# Reading an antibody interface on a Legionella metal-binding protein

## The starting design

The starting design is an antibody Fv modelled against a metal-binding protein from Legionella londiniensis, whose sequence here may cover just one domain. All the structures and outcomes below come from computation, and none from experiment.

Target: MKICLKTQALSRETVNVTADIMERMPVHVCAPCRLSCSFEVHKQDSYYLLFMDTKGTLSITCQRCAHPFEYEYHHKTELAVCDSDSTAERLMEQFDCMVIENTQINLLDILTDDLHLFLPEKHEDIQHCHTEIREYLKA

Starting design: VH: QVKLQQSGAEFVKAGASVKLSCKTSGYDITSSAMHWVKQSPGQGLEWIGEINPKFEVTNYNQKFKGKATLTVDKSSSTAYMHLNSLTSEDSAVYYCTSRLGEVDSWGQGTTVTVSS VL: DIELTQSPLSLPVSLGDQASISCTSSQSLGADFDDSDLHWYLQKPGQSPKLLIYTISNRASGVPDRFSGSGSGTDFTLKISRVEAADLGIYFCSQTSQTGITFGGGTKLEIK

Backbone model:
């Protein structure tokens, strides 16, 4: 899913898409992974700002107890998209940065990278894990 | 049908502030930027700025930074423009406008008259 | 900042005449980027501006084919092949860039 940054910044429109992520998924996330994403692109003097609001209900295999649980994923992404390392270095104190050679990005790659960074690997509270693993840990 | 309905005329003293409204109907206000435009007596159109309602990102013409503040209330589908420290040079007709695809919609305009 | 200069400022015509309005930009609008989003508006007396032509040459919905837009780089033209009474008013060119919007100073189309 390629996005032309120039076209999006010119349009001033908020785009709503549904993305099915099938490749490069975290091993603990059950396929298919369907996300809904709203995004906008805004031009700054020498870079673009990409805003994303992504949601989905995901099935995650807990890496502690090996049982699946549903996770309500909701993540907001704010990226500065630059055409040079020097611009990115200047902006890294304010923004997460991406350097590209042209004005196109792949939205699926960004969404997939966010899954790797921000999804939990296990139940947030061990008390939600399957009873058998809890009993083993106590013994 | 897309419709932009602006608030009524304002008669205010120099130094005061005013808040203009632009109510949308017939489309989702979060789908596209809302722009504000000033028309001075005798013709000229000047772009004041824009607000992208989903993420509430604003972008202003340098001339209007500090003068105008753009906001949106998504629950009422209404965009607002606040003008501060009014002078006679702020007396004008103010329009809201938005484009969705090929459809370009303008409000009817709000006249602001600033008295000394 | 991109500036748009319109010519003429006033264009007196007789009904049925051809009219031509020029818009010159201080910078090229479409060289290596999708910056050729140049538009034309008509504002009739007592009304809001209305879109006539978008992206140089595309007529907005309901606009008669006697209106045409053309141009590239810095020079753009709006032509009206046969002026009617409904065409009288002020014409504005406008550019939408990635960072903002600029309007031309306007051209008043009026009866001789």
């Amino acid at each position: 899913m390629k996005i032309c940054l120039k076209t999006q910044a010119l349009s001033r429109e908020t785009v709503n898409v549904t993305a099915d992520i099938m490749e490069r998924m975290p091993v603990h996330v059950c396929a298919p992974c369907r996300l809904s994403c709203s995004f906008e692109v805004h031009k700054q003097d020498s870079y673009y700002l990409l805003f994303m609001d992504t949601k989905g209900t995901l099935s995650i295999t807990c890496q502690r107890c090996a049982h699946p649980f549903e996770y309500e994923y909701h993540h907001k992404t704010e990226l500065a998209v630059c055409d040079s390392d020097s611009t990115a270095e200047r902006l890294m104190e304010q923004f997460d940065c991406m350097v590209i050679e042209n004005t196109q990005i792949n939205l699926l790659d960004i969404l997939t990278d966010d899954l790797h960074l921000f999804l939990p690997e296990k139940h947030e509270d061990i008390q939600h894990c399957h009873t058998e693993i809890r009993e083993y840990l106590k013994a | 049908q897309v419709k932009l309905q602006q608030s009524g005329a304002e008669f205010v003293k120099a130094g005061a502030s005013v808040k203009l409204s632009c109510k949308t109907s017939g489309y989702d206000i979060t789908s596209s930027a809302m722009h504000w435009v000033k028309q001075s007596p005798g013709q000229g159109l000047e772009w004041i700025g824009e607000i992208n309602p989903k993420f509430e990102v604003t972008n202003y013409n340098q001339k209007f930074k500090g003068k105008a503040t753009l906001t949106v209330d998504k629950s009422s589908s209404t965009a607002y423009m606040h003008l501060n420290s009014l002078t006679s040079e702020d007396s004008a007709v103010y329009y809201c406008t938005s484009r969705l695809g090929e459809v370009d919609s303008w409000g009817q305009g709000t006249t602001v008259t600033v008295s000394s | 900042d991109i500036e748009l200069t319109q010519s003429p400022l006033s264009l007196p015509v007789s009904l049925g005449d051809q009219a031509s309005i020029s818009c010159t930009s201080s910078q090229s609008l479409g060289a290596d980027f999708d910056d050729s989003d140049l538009h034309w508006y008509l504002q009739k007396p007592g009304q809001s501006p209305k879109l006539l032509i978008y992206t140089i040459s595309n007529r907005a919905s309901g606009v008669p084919d006697r209106f045409s837009g053309s141009g590239s780089g810095t020079d753009f033209t709006l032509k009206i092949s046969r002026v009617e009474a409904a065409d009288l008013g002020i014409y504005f060119c406008s550019q939408t860039s990635q960072t903002g919007i600029t309007f031309g100073g306007g051209t008043k189309l009026e009866i001789k």

Binder residues carry the prefix H: (heavy chain) or L: (light chain), and unprefixed residues belong to the target. Numbering runs sequentially along each chain and follows no antibody scheme.

CDR-H1 lies along the target loop from R12 to T14, largely through backbone hydrogen bonds. In CDR-H2, H:E50 forms a salt bridge with R12, while H:N52, H:K54, H:F55 and H:V57 meet the target's strands. CDR-H3 reaches E13. The light chain, chiefly through L:Q98, meets a helix running from K6 to L10, along with K43 and Y48. This design is the first lead, and each new design is made from and compared with the current lead.

## The R12 loop and CDR-L1

Q: What follows from E to D at position H:50 together with F to W at position L:33?

A: The calculation strongly disfavors the pair. In the lead, H:E50 lies against R12 and pairs with its charge, while L:F33 only grazes K6. The new design has no reliable placement on the target, so its contacts cannot be read. Aspartate may be too short to reach R12, or tryptophan too bulky for its spot, but neither change is tested alone.

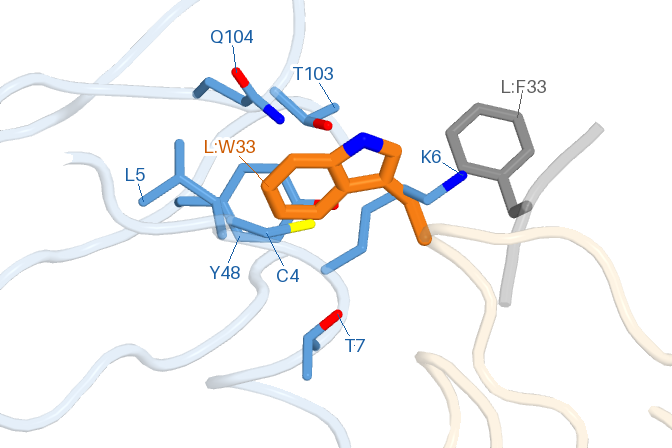
F to W at position L:33 is overlaid on the lead's pose near target K6, T7 and Y48, with the old side chain gray, the new one orange and target residues blue. Only one of the repeated predictions is pictured each time, with dashes for its possible hydrogen bonds; the text goes by what most predictions agree on, which may be fewer bonds.

Q: How does A to D at position L:31 fare on its own?

A: It gives a much poorer predicted binder. L:A31 has no consistent contact with the target, yet with aspartate the model cannot settle on a complex. The contacts do not explain this. CDR-L1 already holds several aspartates, so another might alter the loop's shape in this design, though that is a guess.

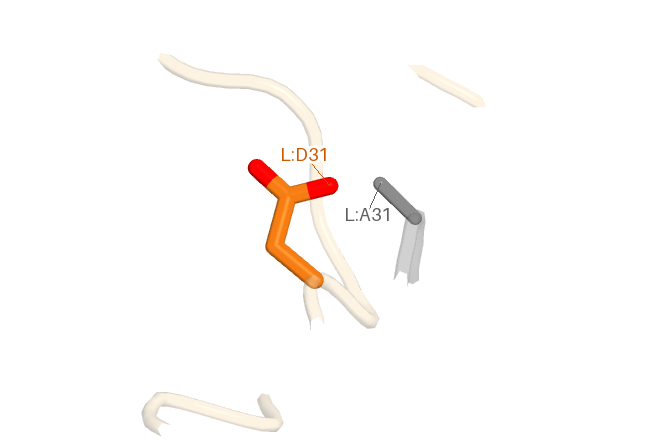
A to D at position L:31 is overlaid on the lead's pose, with no target residue close enough to draw.

Q: What happens with G to Y at position H:101?

A: The design is expected to be a far weaker binder. H:G101 hydrogen bonds to E13 through its backbone, and the tyrosine version yields no trustworthy pose. Glycine permits tight turns and close approaches, which a large ring may prevent in this short CDR-H3.

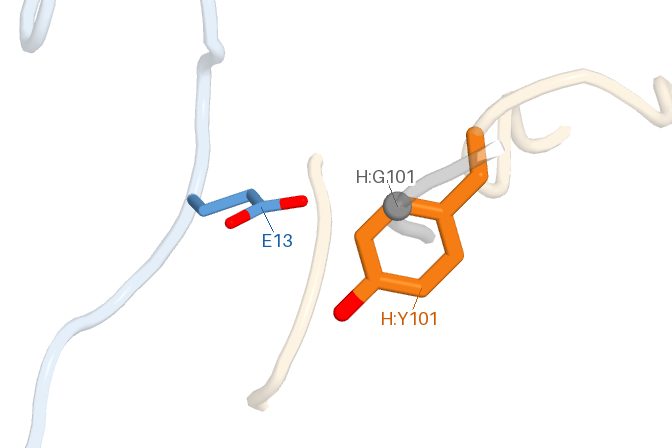
G to Y at position H:101 is shown with target E13.

## The strand face and the loops around it

Q: What is the effect of F to G at position H:55?

A: This change is heavily disfavored by the calculation. The ring of H:F55 rests on a broad patch of strand made of S38, F39, E40, F51, M52 and D53. Glycine has no side chain to cover that surface, which probably explains why no dependable complex emerges.

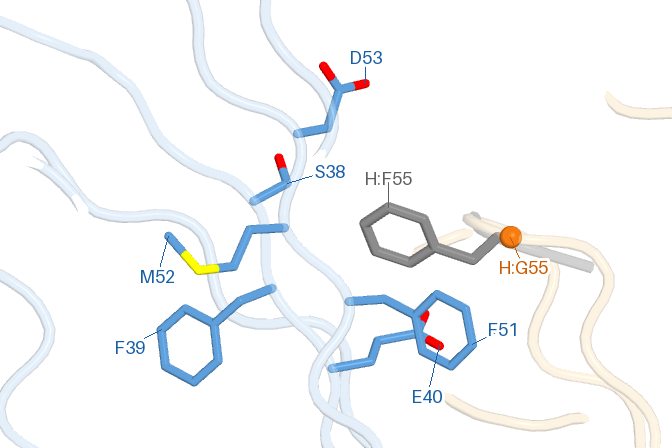
F to G at position H:55 is overlaid on the lead's pose beside target S38, F39, E40, F51, M52 and D53.

Q: How does a design with S to V at position H:32 and D to L at position L:35 compare?

A: It is a far poorer predicted binder. H:S32 hydrogen bonds to the backbone of R12, and L:D35 just brushes L10. Both changes trade a polar side chain for a hydrophobic one, and the resulting pose is too uncertain to inspect. Valine has no hydroxyl to offer R12, but the leucine could equally be responsible.

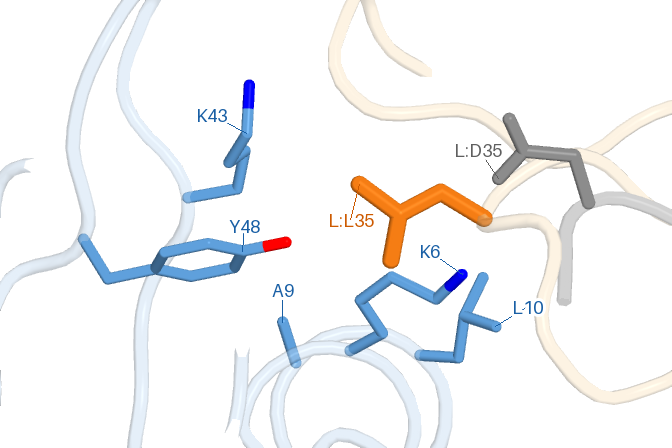
D to L at position L:35 is overlaid on the lead's pose near target K6, A9, L10, K43 and Y48.

Q: What about S to G at position H:32 with R to Y at position H:99?

A: Predicted binding is much weaker. The serine that bonds to the R12 backbone is again replaced, and so is an arginine in faint contact with the acidic E13. The model finds no convincing arrangement. Losing the hydroxyl or the positive charge could each matter, and this design cannot separate them.

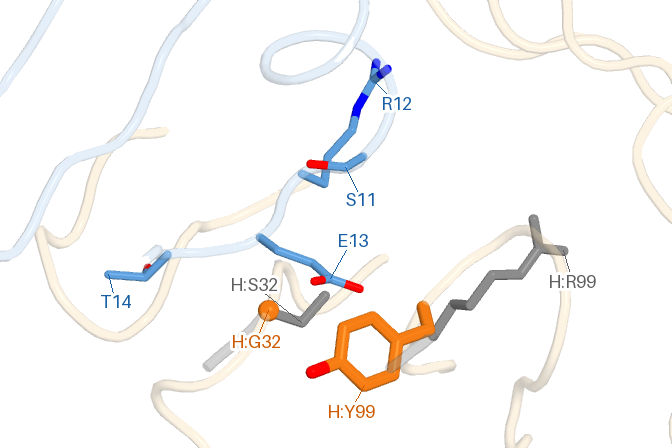
S to G at position H:32 and R to Y at position H:99 are overlaid on the lead's pose beside target S11, R12, E13 and T14.

Q: What comes of V to N at position H:57 plus L to G at position H:100?

A: The calculation disfavors this design by a wide margin. H:V57 nestles against H42 and F51, whereas H:L100 only skims E13. No reliable pose remains. A polar asparagine may suit those rings less well than valine, and a second glycine may loosen CDR-H3.

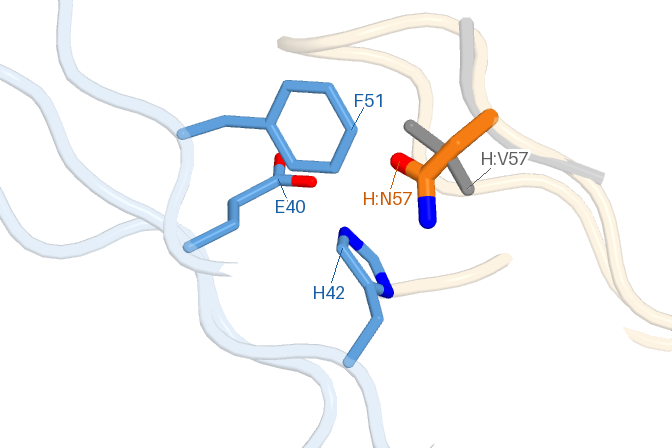
V to N at position H:57 is overlaid on the lead's pose next to target E40, H42 and F51.

Q: Where do S to R at position H:32 and F to W at position H:55 leave the design?

A: They make it a much poorer predicted binder, with no dependable placement. Arginine puts bulk and positive charge where serine bonds to the backbone of R12. Tryptophan stays aromatic but may be too large for the seat that phenylalanine occupies. Every substitution at H:32 so far has come with another change, so the case for serine is only suggestive.

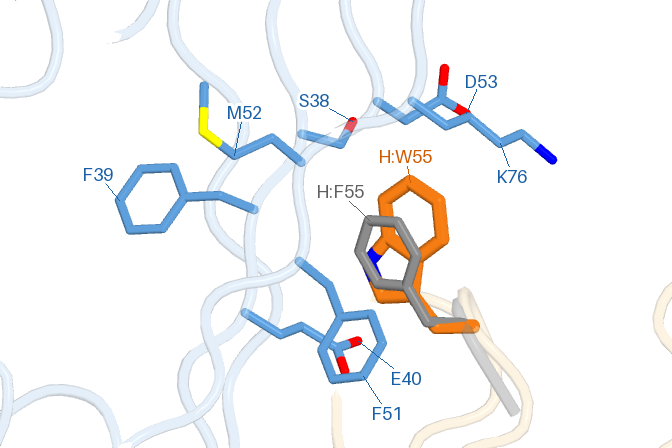
F to W at position H:55 is overlaid on the lead's pose among target S38, F39, E40, F51, M52 and D53.

## Polar contacts across both chains

Q: What does S to D at position H:31 do?

A: Binding is expected to be far weaker. H:S31 and T14 share a backbone-to-backbone hydrogen bond, which aspartate could in principle keep, yet the model no longer places the antibody with confidence. The contacts leave the cause open, although a negative charge near E13 may be unwelcome.

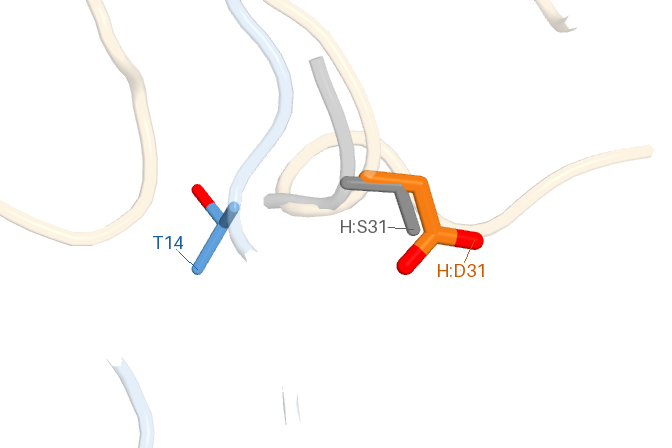
S to D at position H:31 is overlaid on the lead's pose beside target T14.

Q: What is the result of N to R at position H:52?

A: The calculation strongly favors it, and it becomes the current lead. Asparagine lies against E40 and H42 and hydrogen bonds to H42. Arginine still touches both, also lies against R12, and hydrogen bonds instead to the backbone of V41. Its length appears to let it span the target's loop and strand, and its charge may suit the nearby E40. The gain comes even though H:F55 loses contact with S38 and F39, and L:Q98 with K6.

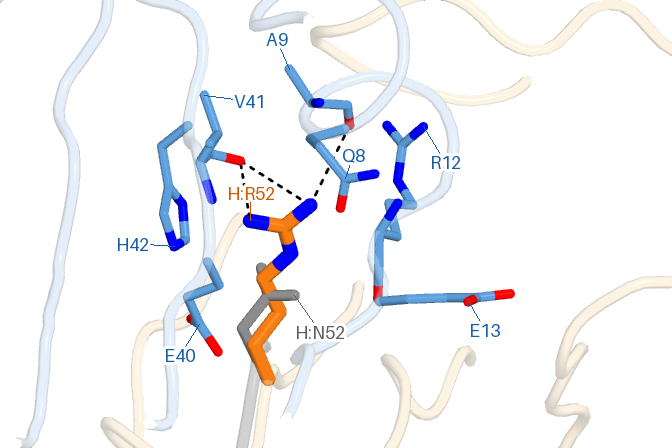
N to R at position H:52 is shown with target R12, E40, V41 and H42.

Q: How do T to A at position L:96 and T to S at position L:99 fare together?

A: The design is a poorer predicted binder, so the lead stands. L:T96 lightly touches L10 and R12, and alanine keeps only the touch on R12. L:T99 also grazes R12, while serine makes no lasting contact. These losses are small, so the branched threonines may also help by holding CDR-L3 in shape.

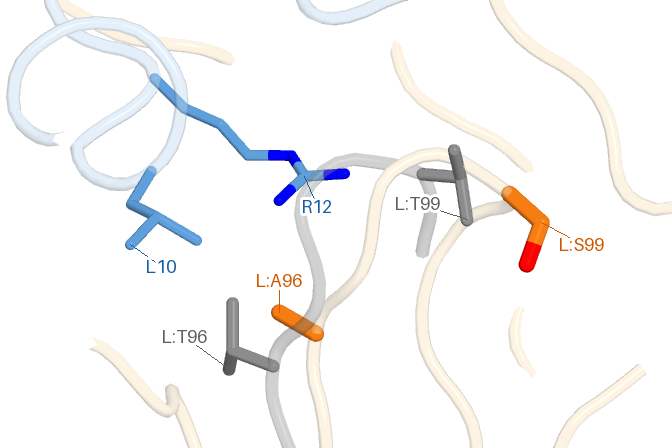
T to A at position L:96 and T to S at position L:99 are shown with target L10 and R12.

Q: What follows from R to N at position H:52 combined with F to Y at position L:33?

A: This design is expected to be a much weaker binder than the current lead. It gives up the arginine that spans R12, E40 and H42 and bonds to V41, and adds a hydroxyl to a ring that brushes K6 and K43. No credible pose results. The reversal probably costs a good deal, given the earlier single change at H:52. However, the starting design does settle onto the target with asparagine there, so the tyrosine may also do harm.

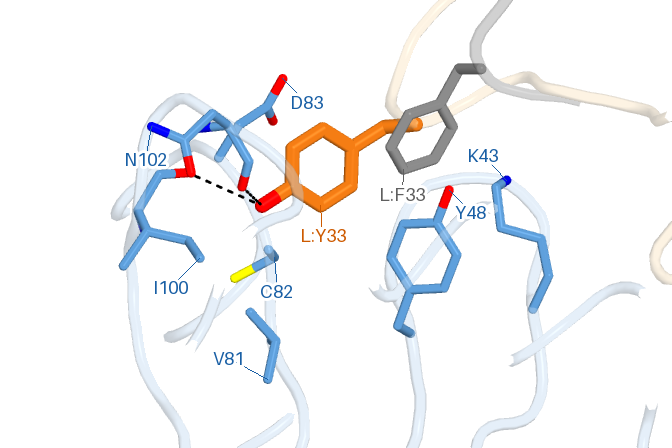
F to Y at position L:33 is shown with nearby target residues including K43, Y48, D83 and N102.

## The rim of the interface

Q: What happens with K to Y at position H:54 and D to G at position L:34?

A: The pair gives a better predicted binder, and both changes enter the current lead. Lysine lies against T14 and D53 and forms a salt bridge with D53. Tyrosine keeps both neighbors, adds S38 and replaces the salt bridge with a hydrogen bond. L:D34 has no regular contact, whereas glycine just reaches L10. Broader coverage by the ring is a plausible reason, but so is a more flexible, less acidic CDR-L1.

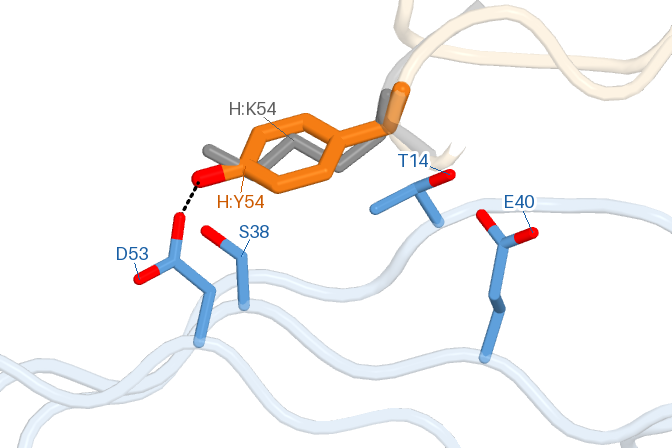
K to Y at position H:54 is shown with target T14, S38, E40 and D53.

Q: What about I to F at position H:29 together with A to D at position L:31?

A: The calculation favors this design, which takes over as the current lead with both changes. Neither position holds a steady contact with the target before or after. Elsewhere, L:Q98 gains contact with A9 and L:T99 with K43. Meanwhile H:R52 loses a salt bridge that it makes with E40 in the previous lead, and H:L100 and H:G101 let go of E13.

Any benefit is probably indirect, perhaps through loop shape. The same aspartate is strongly disfavored alone in the starting design, so its effect may depend on the surrounding sequence, or the phenylalanine may outweigh it.

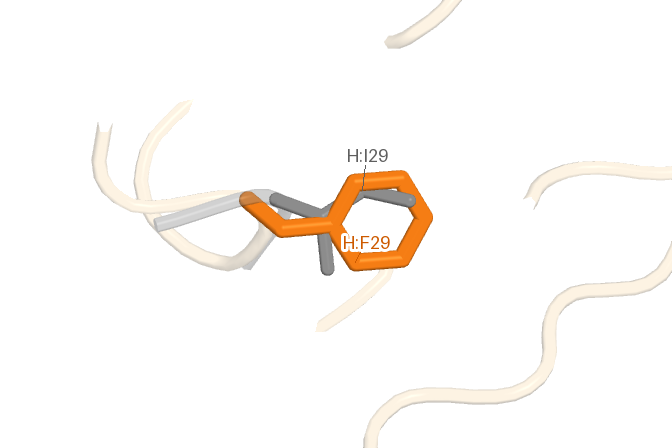
I to F at position H:29 is shown with no target residue near enough to draw.

Q: How does L to I at position H:100 with Q to E at position L:98 compare?

A: Predicted binding is about the same, and the lead is kept. Neither leucine nor isoleucine at H:100 engages the target consistently. Glutamate at L:98 retains the glutamine's contacts with K6, K43 and Y48, including the hydrogen bond to Y48. It adds a salt bridge with K6 but drops A9, whose backbone now bonds to H:R52. The new charge pair brings no net gain, perhaps because exposed charges are already well served by water.

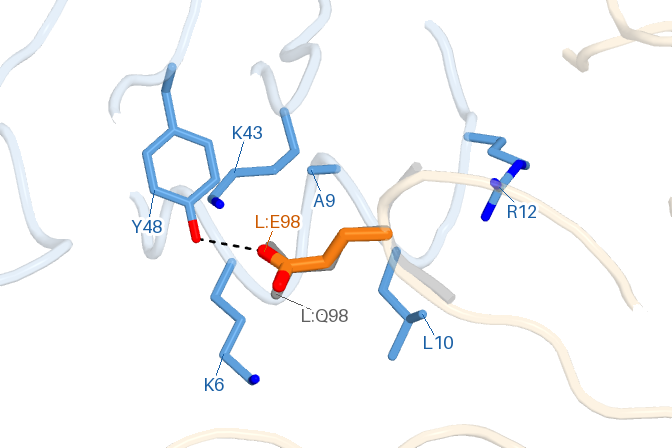
Q to E at position L:98 is shown with target K6, A9, K43 and Y48.

## What this target wants

The best design overall carries H:F29, H:R52, H:Y54, L:D31 and L:G34. It is a far better predicted binder than the start, and its interface is modelled with confidence.

Final design: VH: QVKLQQSGAEFVKAGASVKLSCKTSGYDFTSSAMHWVKQSPGQGLEWIGEIRPYFEVTNYNQKFKGKATLTVDKSSSTAYMHLNSLTSEDSAVYYCTSRLGEVDSWGQGTTVTVSS VL: DIELTQSPLSLPVSLGDQASISCTSSQSLGDDFGDSDLHWYLQKPGQSPKLLIYTISNRASGVPDRFSGSGSGTDFTLKISRVEAADLGIYFCSQTSQTGITFGGGTKLEIK

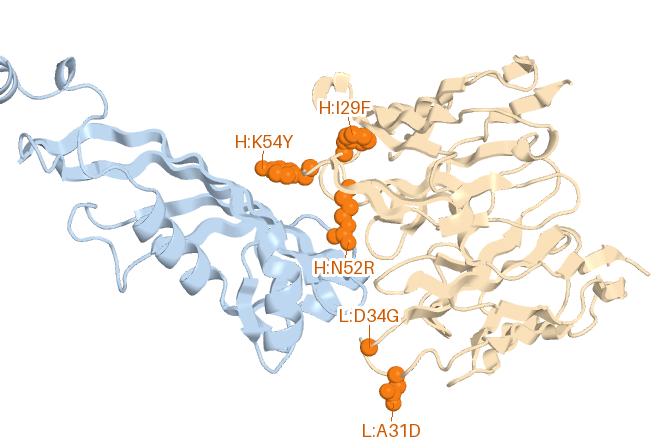
The whole final complex is shown with the target pale blue, the binder pale orange and the side chains that differ from the start as orange spheres.

On the target's strands, the predictions favor a long, basic arginine at H:52, the clearest single gain, and phenylalanine at H:55 to cover the patch around F39 and F51. With less certainty, they favor tyrosine at H:54 to bond with D53 and a compact hydrophobic valine at H:57 against H42 and F51.

At the target loop, they favor keeping the backbone bonds from H:T30 and H:S31 to T14, and from H:A33 and L:S97 to R12, with a full-length glutamate at H:50 for the R12 salt bridge. On the light chain, either glutamine or glutamate at L:98 can bond to Y48, and the threonines at L:96 and L:99 are preferred to the smaller pair tested.

Single changes in the starting design argue against removing the ring at H:55, placing a bulky residue at H:101 or putting aspartate at H:31. Paired changes suggest caution about replacing H:S32 or enlarging L:F33. Positions that do not touch the target, such as L:31, can still shift the prediction and are best judged in the sequence where they will be used.